# Editing a minibinder against a PIN family toxin

The target is a PIN family toxin component of a toxin-antitoxin system from a Verrucomicrobiota bacterium.

Target sequence: MKRVVCDTNVILSGMLWNGAPRQVLARIEQGKHNLFTSRVLLEELDRVLRYSKFITIFGKAGLGRRDVLRWMVRNSTIVMAKPLDRPVVLADPSDDCVLACAVSASAEAVVSGDKHLLAIHSFRGIPILTTGRFLAVR

Starting binder: MKTSEELIEEIKEIQRSVLANIESLVEDYKENGFSAEEAKEDIEFLLGLFADFVEEKLKEIEENEKQ

Predicted starting complex, target first:
Amino acid sequence: MKRVVCDTNVILSGMLWNGAPRQVLARIEQGKHNLFTSRVLLEELDRVLRYSKFITIFGKAGLGRRDVLRWMVRNSTIVMAKPLDRPVVLADPSDDCVLACAVSASAEAVVSGDKHLLAIHSFRGIPILTTGRFLAVR
Amino acid sequence: MKTSEELIEEIKEIQRSVLANIESLVEDYKENGFSAEEAKEDIEFLLGLFADFVEEKLKEIEENEKQ
């Protein structure tokens, strides 16, 4: 799967801890996958990074908000994403932004730990996978 | 402690990534059904991020020169 979109939690977890999200980010850094994002998703990432709990957690890891955003700019392609015609994930409207980005990027996978996204299984032919399932597929 | 030369090189690295994304947006927005105004919003966002990164590095360069 060459063209991929990751949700915010995959990015945050991969930057903070060892495990499957970290391995996903490492594959992106190695050029094995093209990570796509959008202005809206980057704005969401920026907003979440400003929460006091994440400031504390990232501070303990020796990282700041700008380190995460810089990583995204260096390691992703930014696409203009058309909003979805109608809401898909009513429980979390930000998940619709992930799906909109994936459609506009012609992504081959969405990588997510979010239960609402994962419950969809696929959207317009794009599989929605956990980090573990994504790593198991080539 | 990073040297000022190393900090300038970091700016150049991020500049290259920002410019590549802007180039892609300029080349593709019409084919993807967007207006020039919509592309401008995304370009301005990217330039804002770049300016923020540069400001951070300028502060580091100034701190290094005081030592």
């Amino acid at each position: 799967m060459k063209r991929v979109v990751c949700d915010t939690n995959v990015i945050l977890s991969g930057m903070l801890w060892n495990g499957a999200p970290r391995q996903v980010l490492a594959r992106i850094e190695q050029g094995k996958h093209n990570l796509f994002t959008s202005r809206v998703l980057l704005e969401e990432l920026d907003r979440v990074l400003r929460y006091s709990k994440f400031i504390t957690i990232f501070g303990k890891a020796g990282l700041g908000r700008r380190d995460v955003l810089r990583w995204m700019v260096r390691n992703s392609t930014i696409v203009m994403a058309k909003p979805l015609d109608r809401p898909v994930v009513l429980a979390d409207p930000s998940d619709d932004c992930v799906l909109a980005c994936a459609v506009s990027a012609s992504a081959e996978a969405v990588v997510s730990g979010d239960k609402h996204l994962l419950a969809i299984h696929s959207f317009r032919g794009i599989p929605i996978l956990t980090t573990g399932r994504f790593l198991a597929v080539r | 402690m990073k040297t000022s030369e190393e900090l300038i090189e970091e700016i150049k690295e991020i500049q290259r990534s920002v410019l590549a994304n802007i180039e892609s947006l300029v080349e593709d927005y019409k084919e993807n059904g967007f207006s020039a105004e919509e592309a401008k919003e995304d370009i301005e966002f990217l330039l804002g991020l770049f300016a923020d990164f540069v400001e951070e590095k300028l502060k580091e360069i100034e701190e290094n020169e005081k030592q």

All structures and changes in binding were predicted computationally, and none was confirmed by measurement.

Round 1. The edits were V18M, E38W, E41Q and L46K. Binder Val18 and Glu38 had grazed target Val73 and Met80, Glu41 had paired with target Arg39, and Leu46 had rested on target Ile78. Together they sharply decreased predicted affinity, and the starting design remained the baseline. No reliable pose emerged, but putting a charge against nonpolar Ile78 may have been costly.

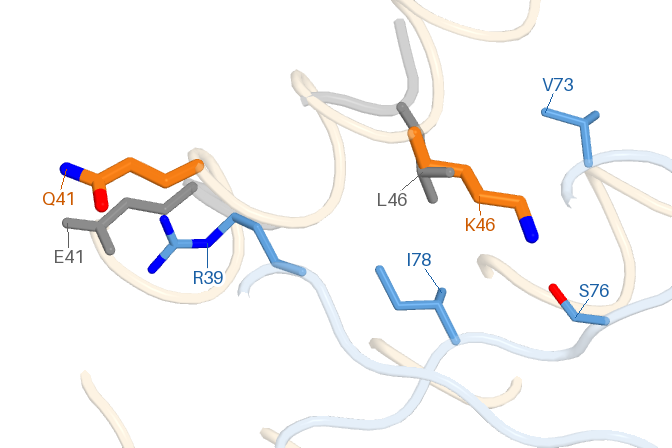
L46K and E41Q are shown with target Arg39, Val73, Ser76 and Ile78, with old side chains gray, new ones orange and target residues blue. The close-ups each come from a single predicted structure, whose polar contacts are dashed; the text follows the consensus of the predictions, so the two can differ.

Round 2. E13D, N21D, F34L and F53M came together. Binder Glu13 had paired with target Arg74, and Asn21 had hydrogen-bonded to the backbone of target Ile78. The phenylalanines had covered target Met80 to Lys82 and Arg66, Leu69 and Arg70, respectively. Here the edits greatly lowered predicted binding and were dropped. The complex could not be modelled confidently; losing both rings and a hydrogen-bond donor could all have contributed.

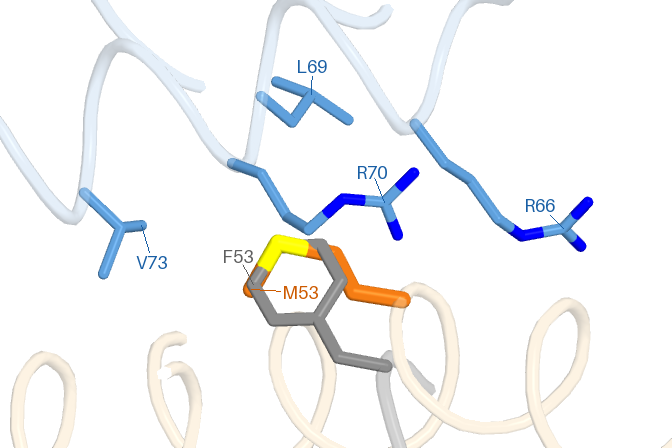
F53M is shown with target Arg66, Leu69, Arg70 and Val73.

Round 3. F34Y added a hydroxyl to the binder's loop residue lying against target Met80, Ala81 and Lys82. The change seemed to hurt predicted binding and was not kept. Tyr34 hydrogen-bonded to the backbone of Ala81 and Lys82, while binder Asn32 lost its bond to Lys82. The new bonds may not have repaid that loss and the cost of taking a hydroxyl out of water.

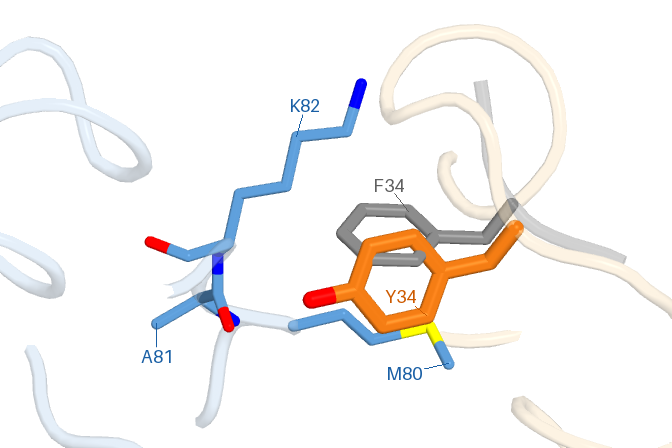
F34Y is shown with target Met80, Ala81 and Lys82.

Round 4. This round combined I14Q, G33Y, D42Q and L46F. Binder Ile14 had touched target Arg70, Val73 and Arg74, and Gly33 had brushed target Lys82. Asp42 had paired with target Arg39, and Leu46 had met target Ile78. In this binder, the set strongly reduced predicted binding and was discarded. With no dependable pose, a polar group at position 14 or crowding at 46 were only possible explanations.

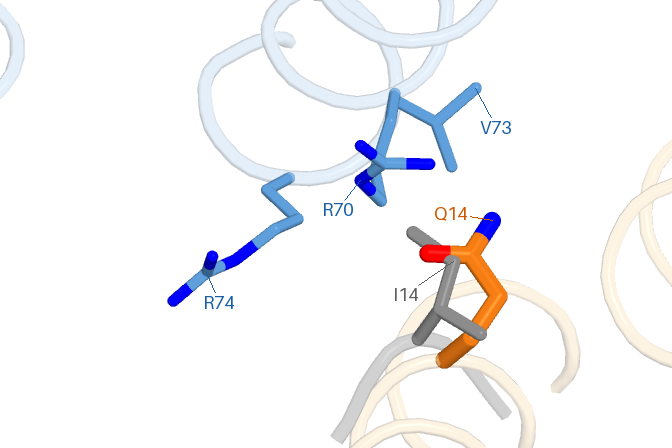
I14Q is overlaid on the baseline's pose beside target Arg70, Val73 and Arg74.

Round 5. N21Q lengthened the binder amide that bonded to the backbone of target Ile78. The change left predicted affinity about the same, so the baseline stood. Gln21 also reached the backbone of target Val73 and Ser76, but binder Ser17 lost contact with Val73. Extra hydrogen bonds need not add strength, since they replace bonds to water.

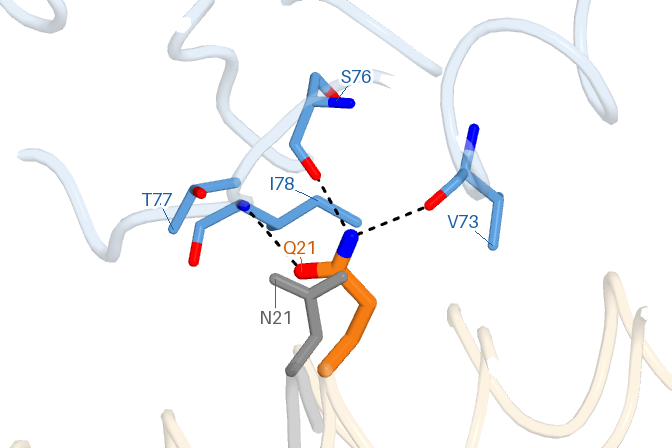
N21Q is shown with target Val73, Ser76, Thr77 and Ile78.

Round 6. A39S altered a residue in the binder's second helix that touched target Met80. Here the edit lowered predicted binding and was set aside. Ser39 still met Met80, while binder Leu25 shifted from Met80 to target Ile78 and binder Asp28 gained a bond to the Met80 backbone. A hydroxyl probably suited the greasy methionine less than a methyl group had.

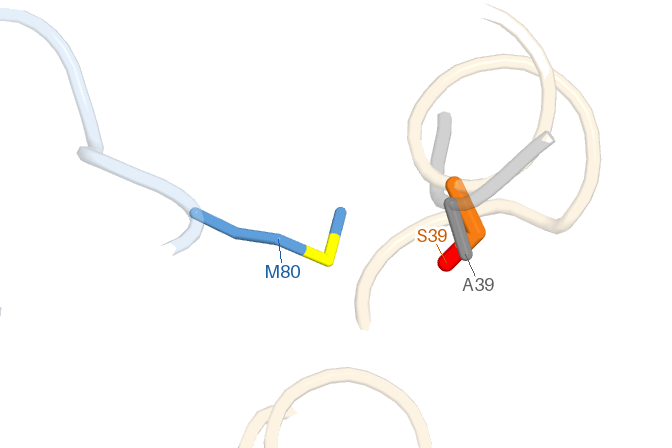
A39S is shown with target Met80.

Round 7. S17A, N21Q, A39L and E56D were made together. Binder Ser17 had touched target Val73, Asn21 target Ile78 and Ala39 target Met80, while Glu56 had paired with target Arg70. The combination seemed to help predicted binding and became the baseline. Ala17 lay against target Arg74, Gln21 repeated its wider backbone bonding, Leu39 met Met80, and Asp56 paired with target Arg66. Binder Asp28 again bonded to the Met80 backbone. Leucine plausibly suited methionine, but no edit could be credited alone, and N21Q by itself had been neutral.

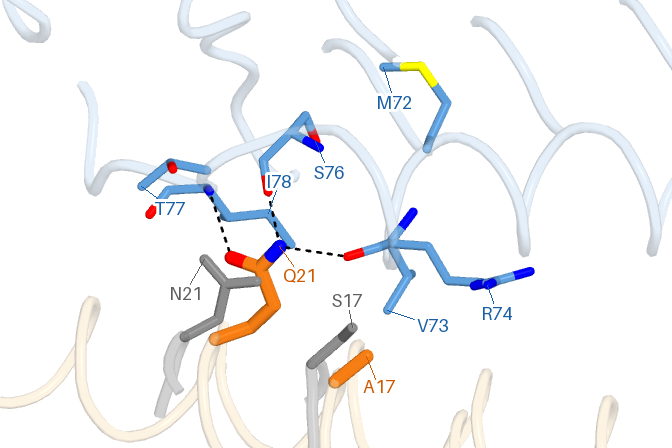
N21Q and S17A are shown with target Met72, Val73, Arg74, Ser76, Thr77 and Ile78.

Round 8. The edits were I14Q, N32K, F34L and F45Q. Binder Ile14 had touched target Arg70 and Arg74, Asn32 had skimmed target Lys82, and Phe34 had covered target Met80 and Lys82. Phe45 had lain across target Arg39, Leu42 and Glu43. In this binder, the set greatly reduced predicted binding and was dropped. No trustworthy pose resulted, though stripping nonpolar surface from several sites was a likely cause.

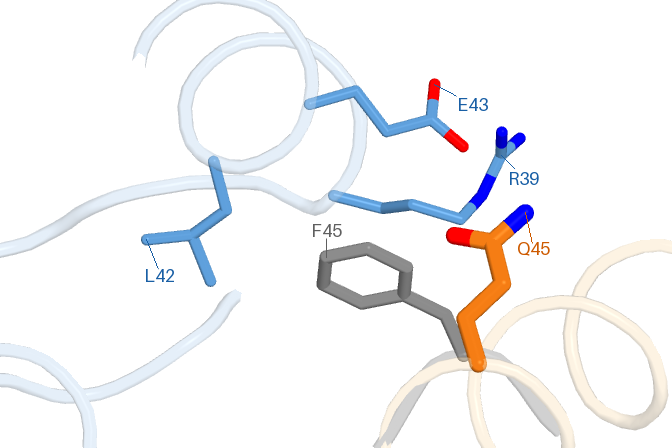
F45Q is overlaid on the baseline's pose beside target Arg39, Leu42 and Glu43.

Round 9. D28Q replaced the binder aspartate that touched target Met80 and bonded to its backbone. The change increased predicted affinity and was carried forward. Gln28 bonded to the backbone of both target Ile78 and Met80 and rested against target Val79 and Met80. Glutamine is longer and can donate as well as accept hydrogen bonds, which probably suited this exposed backbone.

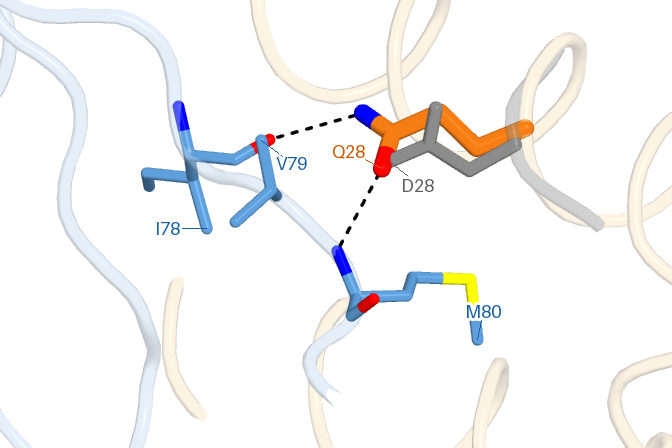
D28Q is shown with target Ile78, Val79 and Met80.

Round 10. F34M, E38L, F45D and F53E came together. Binder Phe34 had covered target Met80 and Lys82, and Glu38 had grazed Met80. Phe45 had spanned target Arg39, Leu42 and Glu43, and Phe53 target Arg66, Leu69, Arg70 and Val73. Here the edits sharply lowered predicted binding and were discarded. Met34 touched only Met80, and Leu38 made no lasting contact. Asp45 paired with Arg39 but sat near the like-charged Glu43, while Glu53 paired with Arg70. Salt bridges apparently could not replace the rings' broad packing.

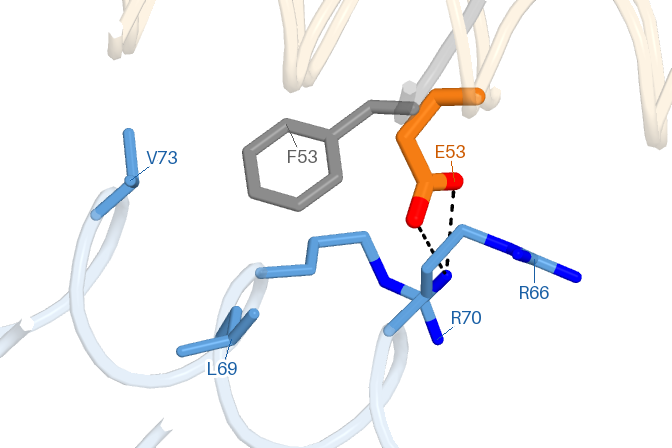
F53E is shown with target Arg66, Leu69, Arg70 and Val73.

Round 11. This round combined F34A, E38K, E55K and D56T. Binder Phe34 had touched target Met80 and Lys82, Glu38 had brushed Met80, and Glu55 and Asp56 had paired with target Arg66. The set seemed to do little to predicted binding, and the baseline stayed. Ala34 still touched Met80, Lys38 neared target Arg39, Lys55 lost steady contact, and Thr56 hydrogen-bonded to Arg66. The lost ring and salt bridges were perhaps dispensable, or offset by new packing of binder Ile14 and Ala17 on target Val73.

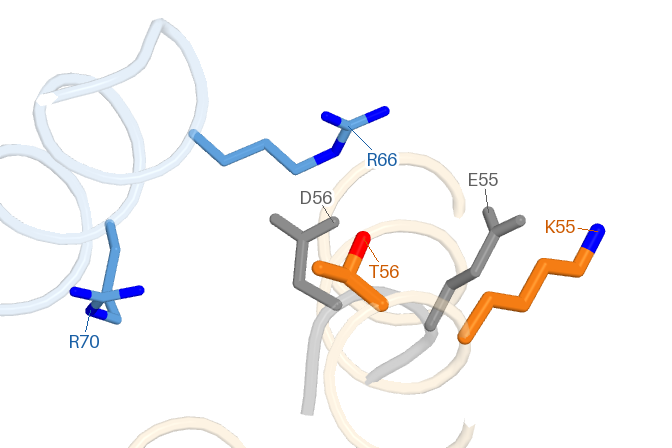
D56T and E55K are shown with target Arg66 and Arg70.

Round 12. The edits were Q28D, F34V, E41Q and D52E. Binder Gln28 had bonded to the backbone of target Ile78 and Met80, and Phe34 had touched target Met80 and Lys82. Glu41 and Asp52 had paired with target Arg39 and Arg66, respectively. In this binder, the set reduced predicted binding and was not kept. Asp28 lost Ile78 and target Val79, Val34 kept its neighbors, Gln41 hydrogen-bonded to Arg39, and Glu52 also reached target Arg65. Undoing round 9 probably contributed.

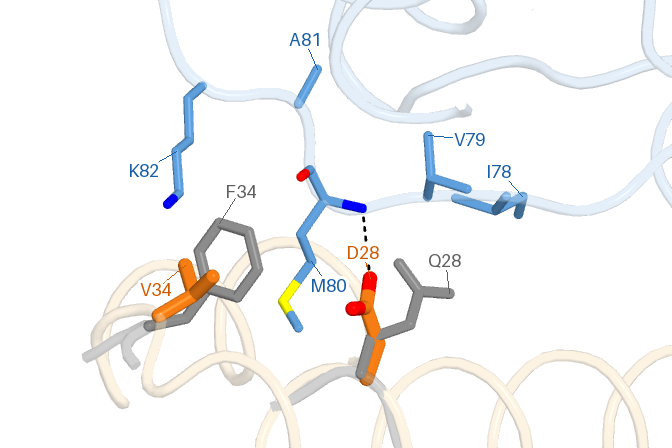
Q28D and F34V are shown with target Ile78, Val79, Met80, Ala81 and Lys82.

Round 13. E13A, Q21M, Y29W and F45K were made together. Binder Glu13 had paired with target Arg74, Gln21 had bonded to the backbone of target Val73, Ser76 and Ile78, and Tyr29 had skimmed target Met80. Phe45 had covered target Arg39, Leu42 and Glu43. The changes greatly decreased predicted affinity and were dropped. The pose was uncertain, but methionine could not have replaced the amide's bonds, and Arg39 may have repelled the lysine.

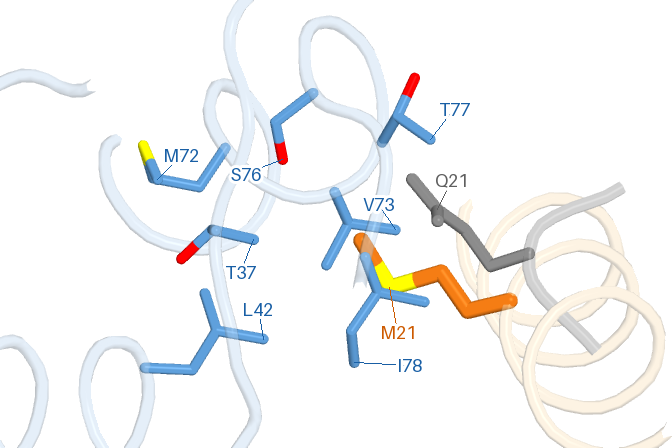
Q21M is shown with target Thr37, Leu42, Met72, Val73, Ser76, Thr77 and Ile78.

Round 14. D42N neutralized a binder aspartate paired with target Arg39. Here the edit kept predicted binding roughly steady, leaving the baseline in place. Asn42 touched Arg39 and target Met80, while binder Gln28 and Leu39 lost their packing against Met80. The salt bridge seemed dispensable, perhaps because binder Glu41 also served Arg39.

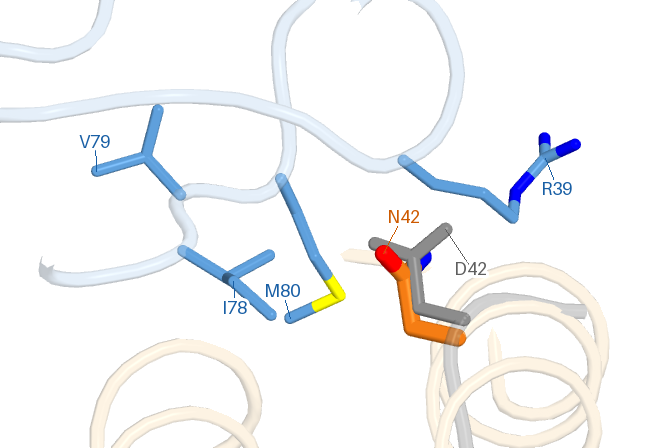
D42N is shown with target Arg39, Ile78, Val79 and Met80.

Round 15. This round combined I14L, A20K, F45H and K57R. Binder Ile14 had touched target Arg70, Lys57 had sat near that like charge, and Ala20 had made no lasting contact. Phe45 had covered target Arg39, Leu42 and Glu43. The set seemed to help predicted binding and became the baseline. Leu14 added target Val73, Lys20 stayed free, His45 kept the phenylalanine's neighbors, and Arg57 paired with target Asp67. Binder Glu13 now paired with Arg70. Trading repulsion for attraction may have helped, although no edit was isolated.

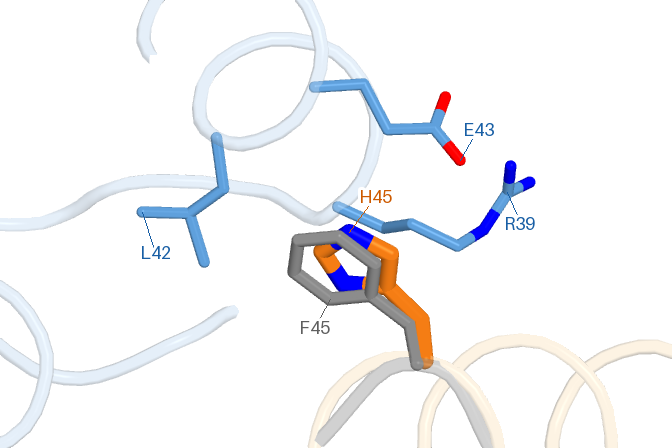
F45H is shown with target Arg39, Leu42 and Glu43.

Round 16. L46V shortened the binder residue resting on target Val73 and Ile78. In this binder, it did not appreciably alter predicted binding, and Leu46 was retained. Val46 touched both residues, suggesting that a smaller aliphatic side chain could still cover this patch.

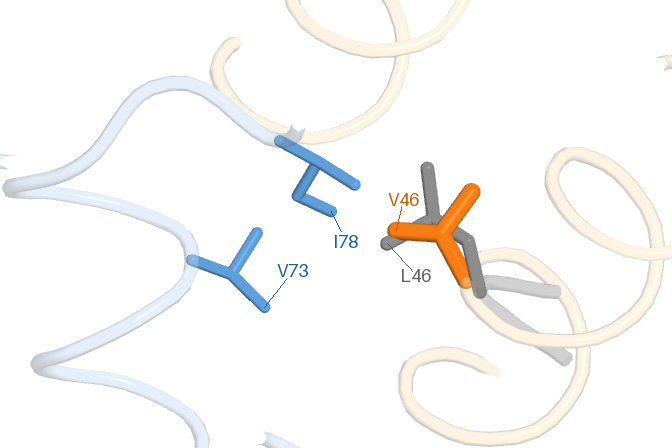
L46V is shown with target Val73 and Ile78.

Round 17. The edits were S24E, D42R, L49V and D52H. Binder Ser24 had brushed target Thr77 and Ile78, and Leu49 had lightly touched target Leu42, Asp46, Leu69 and Val73. Asp42 had paired with target Arg39, and Asp52 with target Arg65 and Arg66. Together they sharply decreased predicted affinity and were discarded. No convincing pose formed. Neutralizing position 42 had been tolerated, but reversing its charge beside Arg39 may not have been.

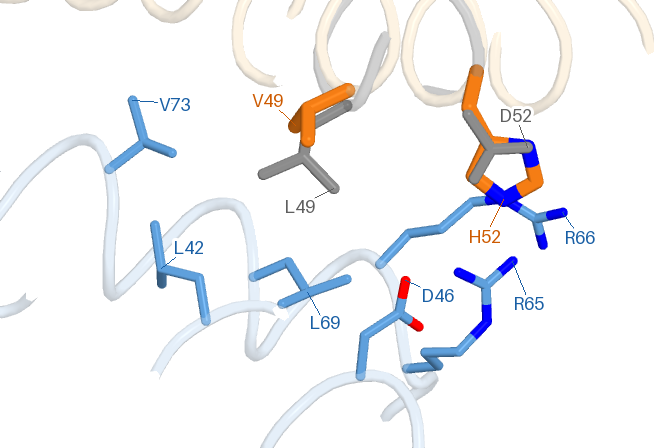
L49V and D52H are overlaid on the baseline's pose beside target Leu42, Asp46, Arg65, Arg66, Leu69 and Val73.

Round 18. V18A, L25H, Q28L and D56Q came together. Binder Val18 had grazed target Val73, Leu25 had rested on target Ile78, Gln28 had bonded to the backbone of Ile78 and Met80, and Asp56 had paired with target Arg66. Here the edits greatly lowered predicted binding and were dropped. The binder could not be placed reliably, though losing the Gln28 hydrogen bonds was a plausible contributor.

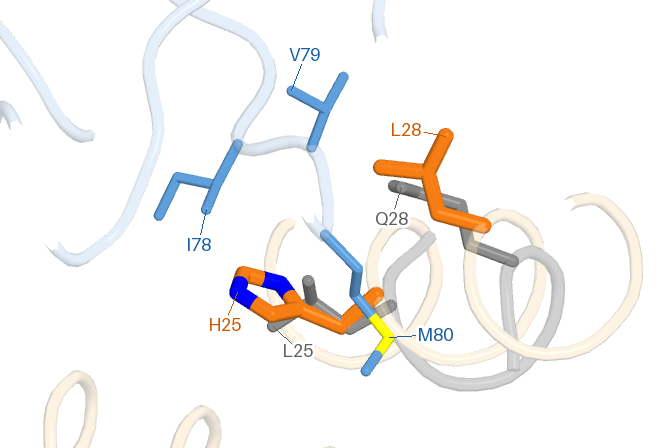
Q28L and L25H are overlaid on the baseline's pose beside target Ile78, Val79 and Met80.

The best design came from round 15 and carried I14L, S17A, A20K, N21Q, D28Q, A39L, F45H, E56D and K57R. It was predicted to bind far better than the starting design, with a confidently modelled interface.

Final binder: MKTSEELIEEIKELQRAVLKQIESLVEQYKENGFSAEELKEDIEHLLGLFADFVEDRLKEIEENEKQ

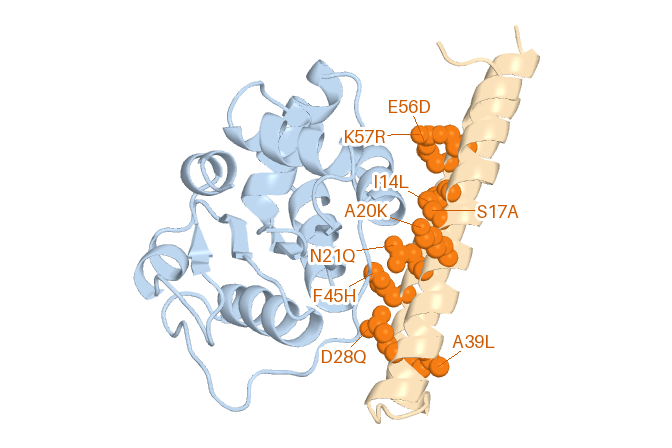
The final complex is shown with the target pale blue, the binder pale orange and side chains that differ from the start as orange spheres.

The predictions favored a binder that offered amides to the target's backbone from Val73 to Met80. Glutamine at binder position 28 was the only edit shown to help on its own, while position 21 accepted asparagine or glutamine. Around these, the models favored nonpolar side chains at binder positions 14, 17, 25, 39 and 46, covering target Val73, Ile78 and Met80. Rings at positions 45 and 53 lay over target Leu42 and the neighboring arginines, though they were only ever changed alongside other edits.

Acids at binder positions 13, 41, 42, 52 and 56 complemented target Arg39, Arg65, Arg66 and Arg70, and binder Arg57 met target Asp67, but some of these salt bridges appeared expendable. The predictions argued against serine at binder position 39 and tyrosine at 34. With less certainty, they also disfavored swapping the rings for charged side chains, removing the amides at 21 and 28, and putting a positive charge at position 42 or 46.